# Nanobody mutations against a bacterial pleckstrin homology domain

A tryptophan on a helix, directly after a proline, was the most distinctive residue of the site examined here. The target was a pleckstrin homology domain-containing protein from Cyanobacteriota, and the binder was a nanobody (VHH). Nothing here was measured; every structure and outcome was predicted.

Target sequence: MTILYEDEYIICDDDALTILYYYFPFGDKRIPYKNIAKIDQQEMTWLSGKTRIWGGSFEYWLNLDIKRPWKDKLIIIDEGELTKPVITPDDPEQVYQILVNKTSS

Starting nanobody: EVQLVESGGGVVQPGGSLRLSCAASGFTSIPLIWYWYRQAAGIERELIASIDFGGRTYYVDSVKGRFTISRDNSENTMYLQMNSLRAEDTGLYYCAADFVEGGHQPEYWGQGTLVTVSS

Residues were numbered sequentially along each chain, not by an antibody scheme. Each mutant was built on and compared with the working design, the best nanobody up to that point.

1. The predicted interaction between the target and the I33L/F53G mutant suffered. The mutations moved a side-chain branch in CDR1 and removed an aromatic ring from CDR2. Neither the mutant nor the starting nanobody could be placed reliably on the target, so no contact explained the loss.

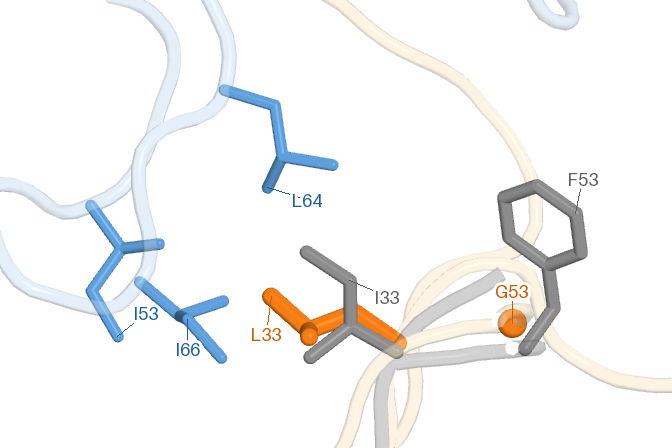
I33L/F53G near target Ile53, Leu64 and Ile66, with the old binder laid onto the new pose, old side chains gray, new ones orange and target residues blue. The close-ups each come from a single predicted structure, whose polar contacts are dashed; the text counts only contacts that most of the models share.

2. The predicted affinity of I33Y, set against the working design, came out behind. A phenol ring replaced the branched CDR1 side chain, and the binding mode stayed unresolved. Neither leucine nor tyrosine had improved on Ile33, although only tyrosine was tested alone.

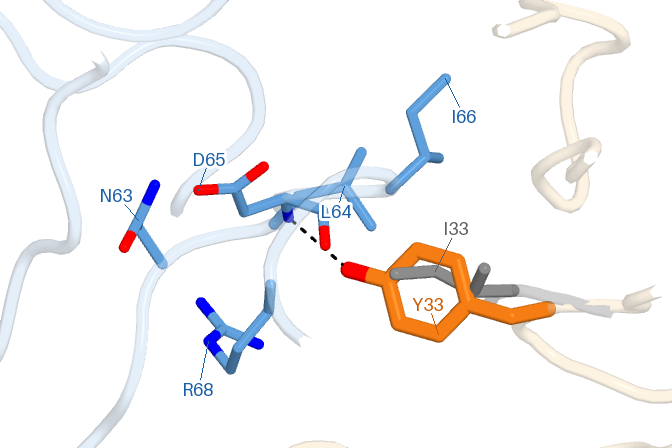
I33Y beside target Asn63, Leu64, Asp65, Ile66 and Arg68.

3. For D52Y, the result was a loss in modelled binding. CDR2 exchanged a small carboxylate for a bulky neutral ring, but without a dependable pose, size and charge could not be told apart as causes.

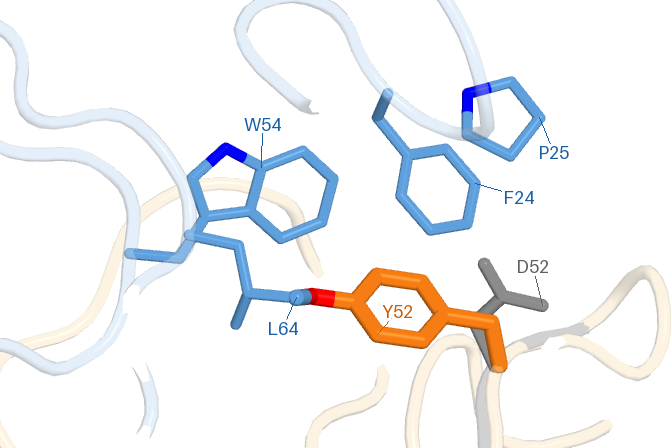
D52Y near target Phe24, Pro25, Trp54 and Leu64, with the old binder overlaid on the new pose.

4. With S50Y, the computed interaction weakened. The mutation kept a hydroxyl at this CDR2 position but carried it much farther from the backbone. The complex was too uncertain to show what it met there.

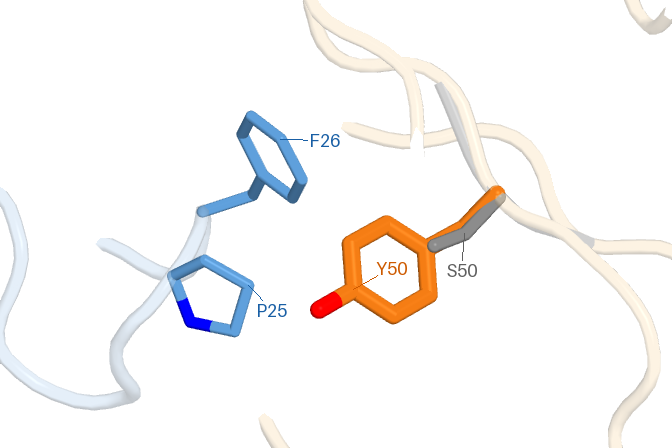
S50Y near target Pro25 and Phe26, with the old binder overlaid on the new pose.

5. F53M trailed the working design in expected affinity. A flexible thioether replaced the flat CDR2 ring, preserving hydrophobic character, and again no trustworthy contacts emerged.

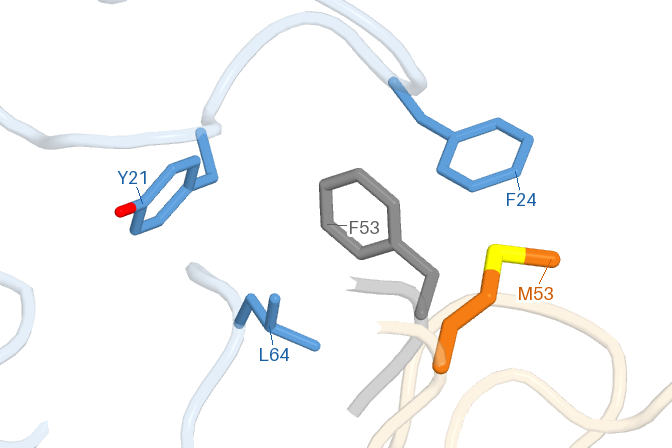
F53M beside target Tyr21, Phe24 and Leu64.

6. Y35H/Y58P gave a loss in predicted binding. CDR1 received a smaller, more polar ring, and CDR2 a proline, which restricts the backbone. The mutant had no settled orientation, and neither mutation could be singled out.

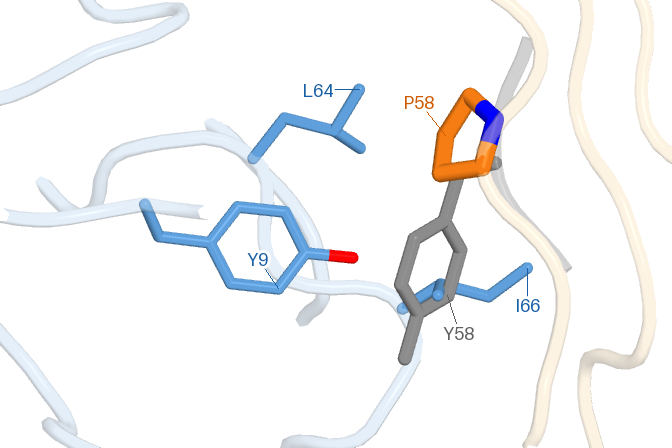
Y58P near target Tyr9, Leu64 and Ile66, with the old binder superposed on the new pose.

7. The modelled interaction between the target and D52N suffered. Asparagine kept roughly the shape of the CDR2 aspartate but removed its charge. Together with D52Y, this suggested that the carboxylate was useful, though neither model could identify a partner for it.

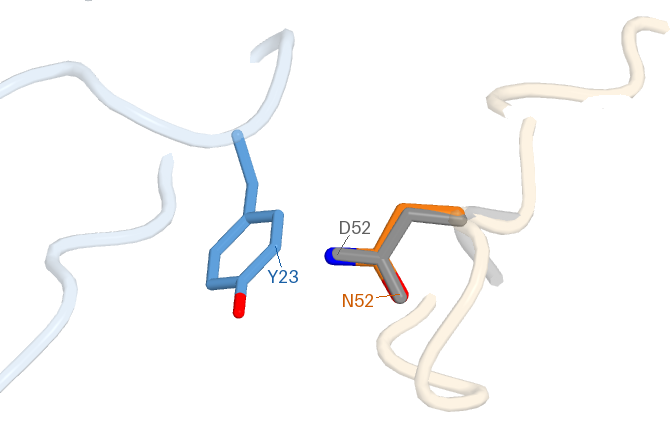
D52N near target Tyr23, with the old binder superposed on the new pose.

8. The computed affinity of L32V/Y58D came out behind. It shortened a hydrophobic CDR1 side chain and put an acid in place of a CDR2 ring, with no reliable structure to explain the outcome. The starting nanobody was still the working design.

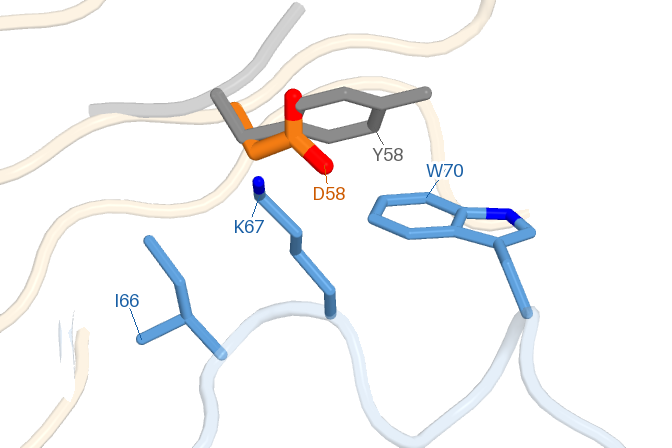
Y58D beside target Ile66, Lys67 and Trp70.

9. For Y58H/H104Y, the result was a gain in predicted binding, and the mutant became the working design. The nanobody now took up a credible pose. His58 in CDR2 lay against target Ile66, Lys67 and Trp70, while Tyr104 in CDR3 rested on target Met44 and Thr45. A compact ring plausibly suited the surface formed by an isoleucine, a lysine's aliphatic stem and an indole, but the gain could not be assigned to either mutation alone.

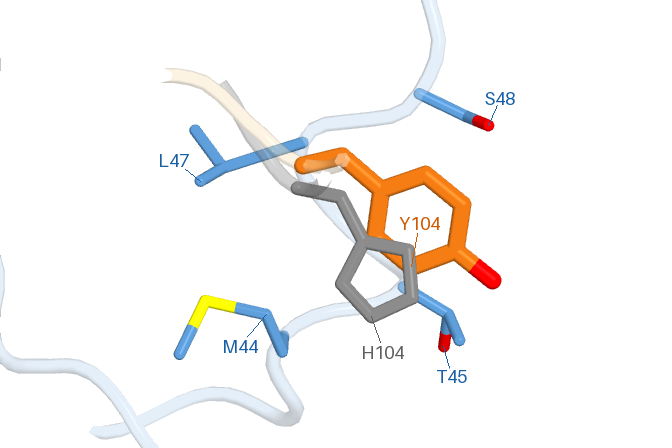
H104Y beside target Met44, Thr45, Leu47 and Ser48.

10. With V100I, the expected interaction was essentially unaffected, and valine was retained. Val100 in CDR3 had leaned on target Trp54, whereas isoleucine met target Trp61. One contact between a branched hydrocarbon and an indole apparently served about as well as the other.

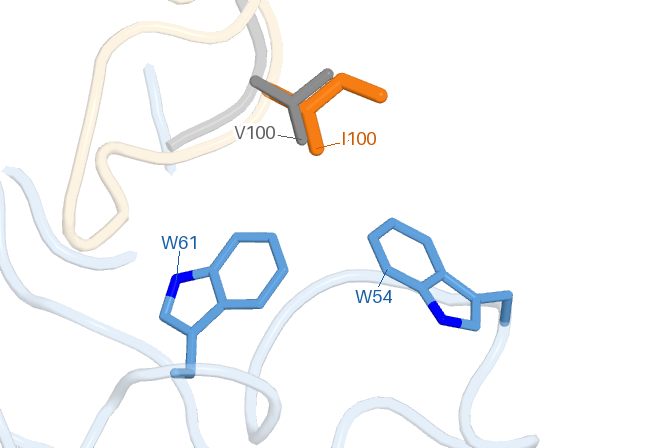
V100I beside target Trp54 and Trp61.

11. G54R fell behind the working design in modelled affinity. Gly54 in CDR2 had made no consistent contact with the target, yet with arginine the pose became uncertain. The loop may have needed glycine's flexibility or tolerated a large cation poorly; the contacts did not say.

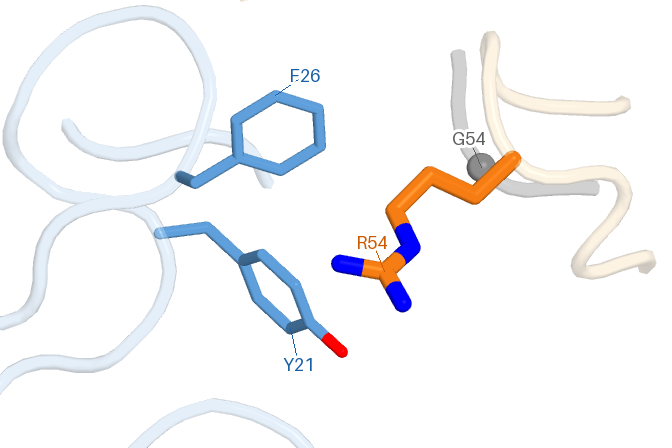
G54R beside target Tyr21 and Phe26.

12. D98E gave a large gain in predicted binding and was carried into the working design. Asp98 in CDR3 had formed a salt bridge with target Arg52; glutamate, one methylene longer, paired with target Arg68 instead, and the pose shifted. Binder Val100 settled on target Trp61, binder Gly103 made a backbone-to-backbone hydrogen bond with target Phe58, and binder Tyr104 left target Met44 and met Ser57. Since the charge was unchanged, the extra reach probably allowed a better seating of the whole loop.

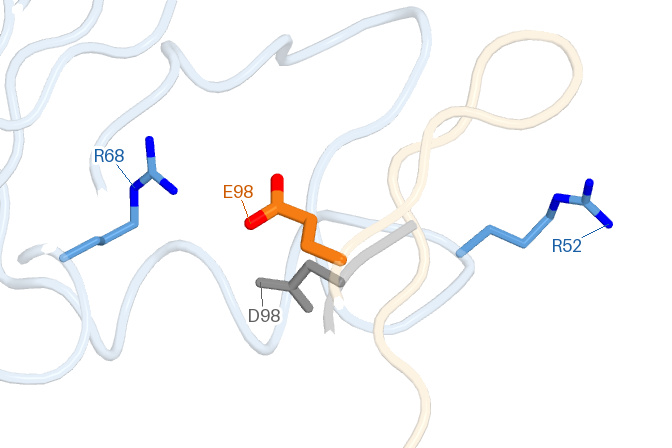
D98E with target Arg52 and Arg68.

13. The computed interaction between the target and G103K suffered badly. Lys103 lay against target Trp54, but the backbone hydrogen bond to target Phe58 was gone. The nanobody shifted, losing its Glu98 salt bridge and the contacts of its Leu32 and Phe53 with target Leu64 and Tyr21, respectively. New packing by binder Glu101 (on target Phe24 and Trp61) and binder Tyr104 (on target Met44) did not compensate. A side chain here seemed to prevent the close approach of the two backbones.

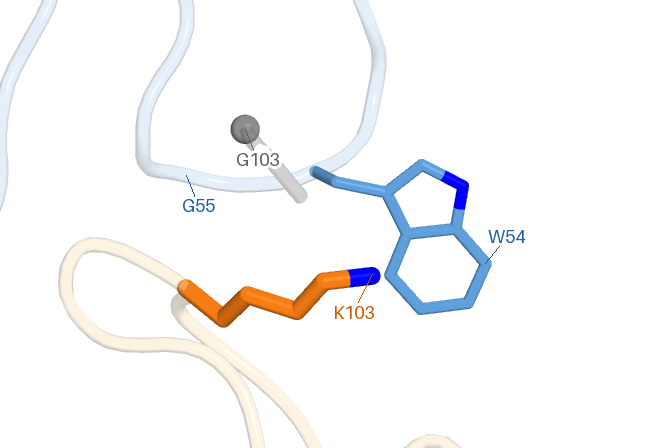
G103K near target Trp54 and Gly55, with the old binder laid onto the new pose.

14. The predicted affinity of I30L/D52S came out far behind, and the pose was no longer dependable. Ile30 in CDR1 had only grazed target Phe24, whereas binder Asp52 had hydrogen-bonded to target Tyr9 and sat against Leu64 and Ile66. The shorter, neutral serine was the likelier cause, in keeping with the earlier Asp52 mutants, but it was not tested alone.

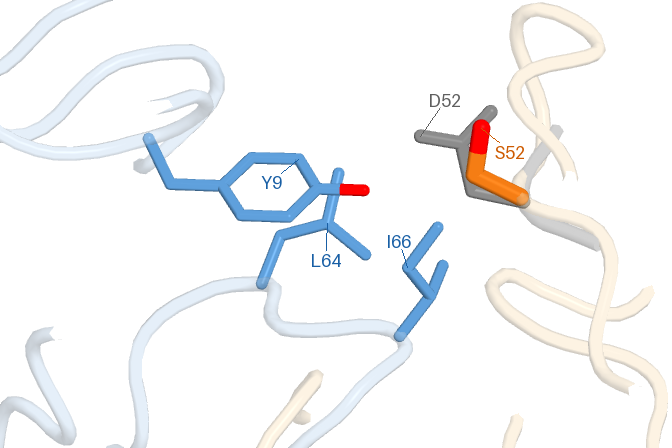
D52S near target Tyr9, Leu64 and Ile66, with the mutant laid onto the earlier design's pose.

15. For I30T/G103S, the result was a large loss in modelled binding. Thr30 made no lasting contact, and Ser103 merely brushed target Leu62 and Arg68 instead of bonding to Phe58. In the shifted pose, binder Glu101 reached target Trp61 and the Phe24 backbone, and binder Tyr104 traded target Ser57 for Met44. The nanobody lost its Glu98 salt bridge and its Val100 contact with target Trp61. The resemblance to G103K suggested that even a small side chain at 103 was disruptive, although I30T may have contributed.

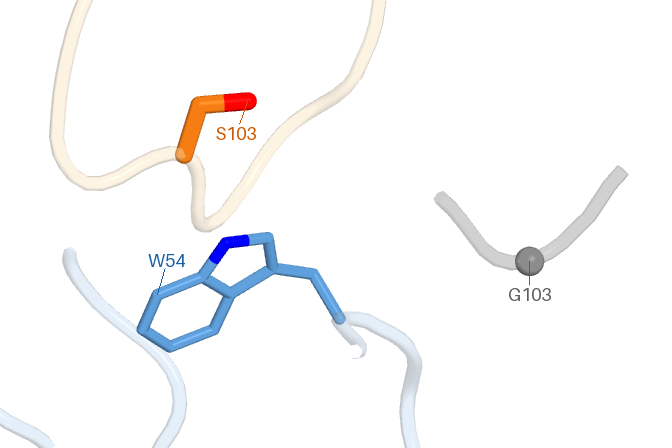
G103S near target Trp54, with the old binder laid onto the new pose.

16. With Y35L/R56H, the expected interaction weakened sharply, leaving no well-defined complex. Tyr35 in CDR1 had rested on target Pro69, a commonly favorable pairing of rings. Arg56 in CDR2 had lain along target Glu8 and Tyr21 and hydrogen-bonded to the latter. Leucine lacked the aromatic face, and histidine lacked arginine's reach and stable positive charge, so either mutation could have been responsible.

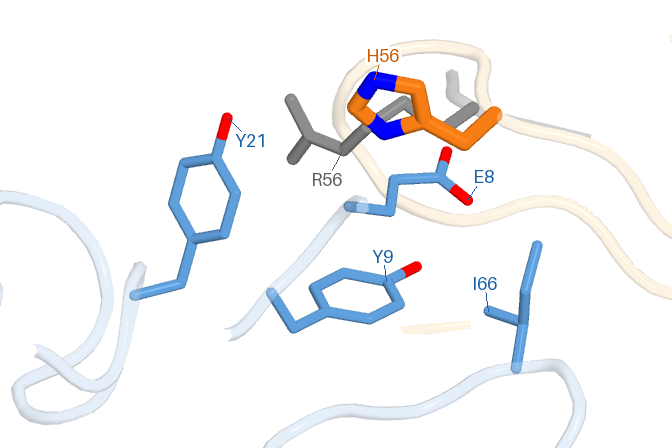
R56H beside target Glu8, Tyr9, Tyr21 and Ile66.

17. The computed affinity of E98R came out far behind that of the working design. The salt bridge to target Arg68 gave way to two positive charges close together, and binder Gln105 lost a hydrogen bond to the backbone of target Gly56. Repulsion in place of attraction was the likely explanation.

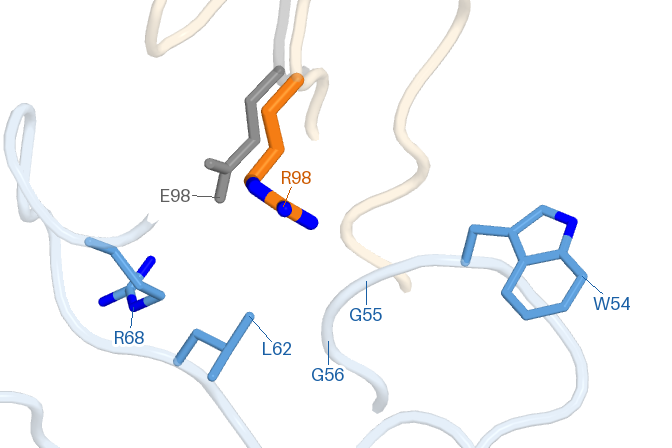
E98R with target Trp54, Gly55, Gly56, Leu62 and Arg68.

The best design overall carried Y58H/D98E/H104Y. Its predicted binding was far better than that of the starting nanobody, and its interface was modelled with moderate confidence.

Final nanobody: EVQLVESGGGVVQPGGSLRLSCAASGFTSIPLIWYWYRQAAGIERELIASIDFGGRTHYVDSVKGRFTISRDNSENTMYLQMNSLRAEDTGLYYCAAEFVEGGYQPEYWGQGTLVTVSS

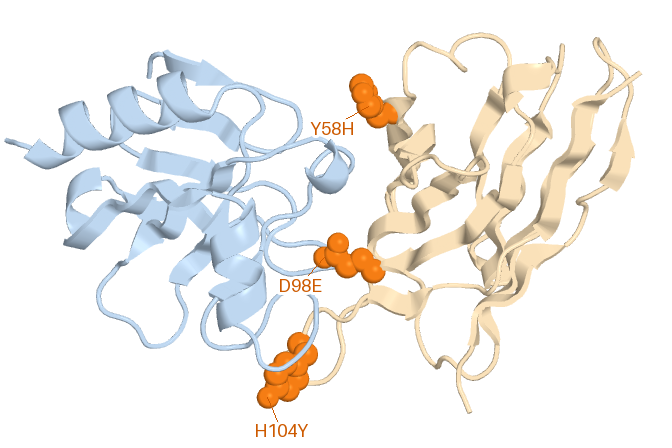
The whole final complex, with the target pale blue, the binder pale orange and the side chains changed by Y58H/D98E/H104Y as orange spheres.

The predictions most clearly favored an acid at binder position 98 long enough to reach target Arg68, and a glycine at 103 lying backbone to backbone with target Phe58. Elsewhere in CDR3, Val100 covered target Trp61 (isoleucine had done about as well before D98E), Tyr104 met target Ile53 and Ser57, and Gln105 hydrogen-bonded to the target backbone at Gly56 and Leu62.

The favored design also covered the target's Leu64 to Trp70 stretch with hydrophobic or ring-bearing side chains: Leu32, Ile33, Tyr35, framework Leu47, Phe53 and His58. Binder Ser50, Asp52 and Arg56 added hydrogen bonds to the target's Ile66 backbone, Tyr9 and Tyr21, respectively. Several of these roles rested only on modelled contacts or paired mutations. In the binder, the predictions argued against a positive charge at 98, replacing the glycines at 54 and 103, adding bulk at 33 or 50, and giving up the acid at 52 or the ring at 53.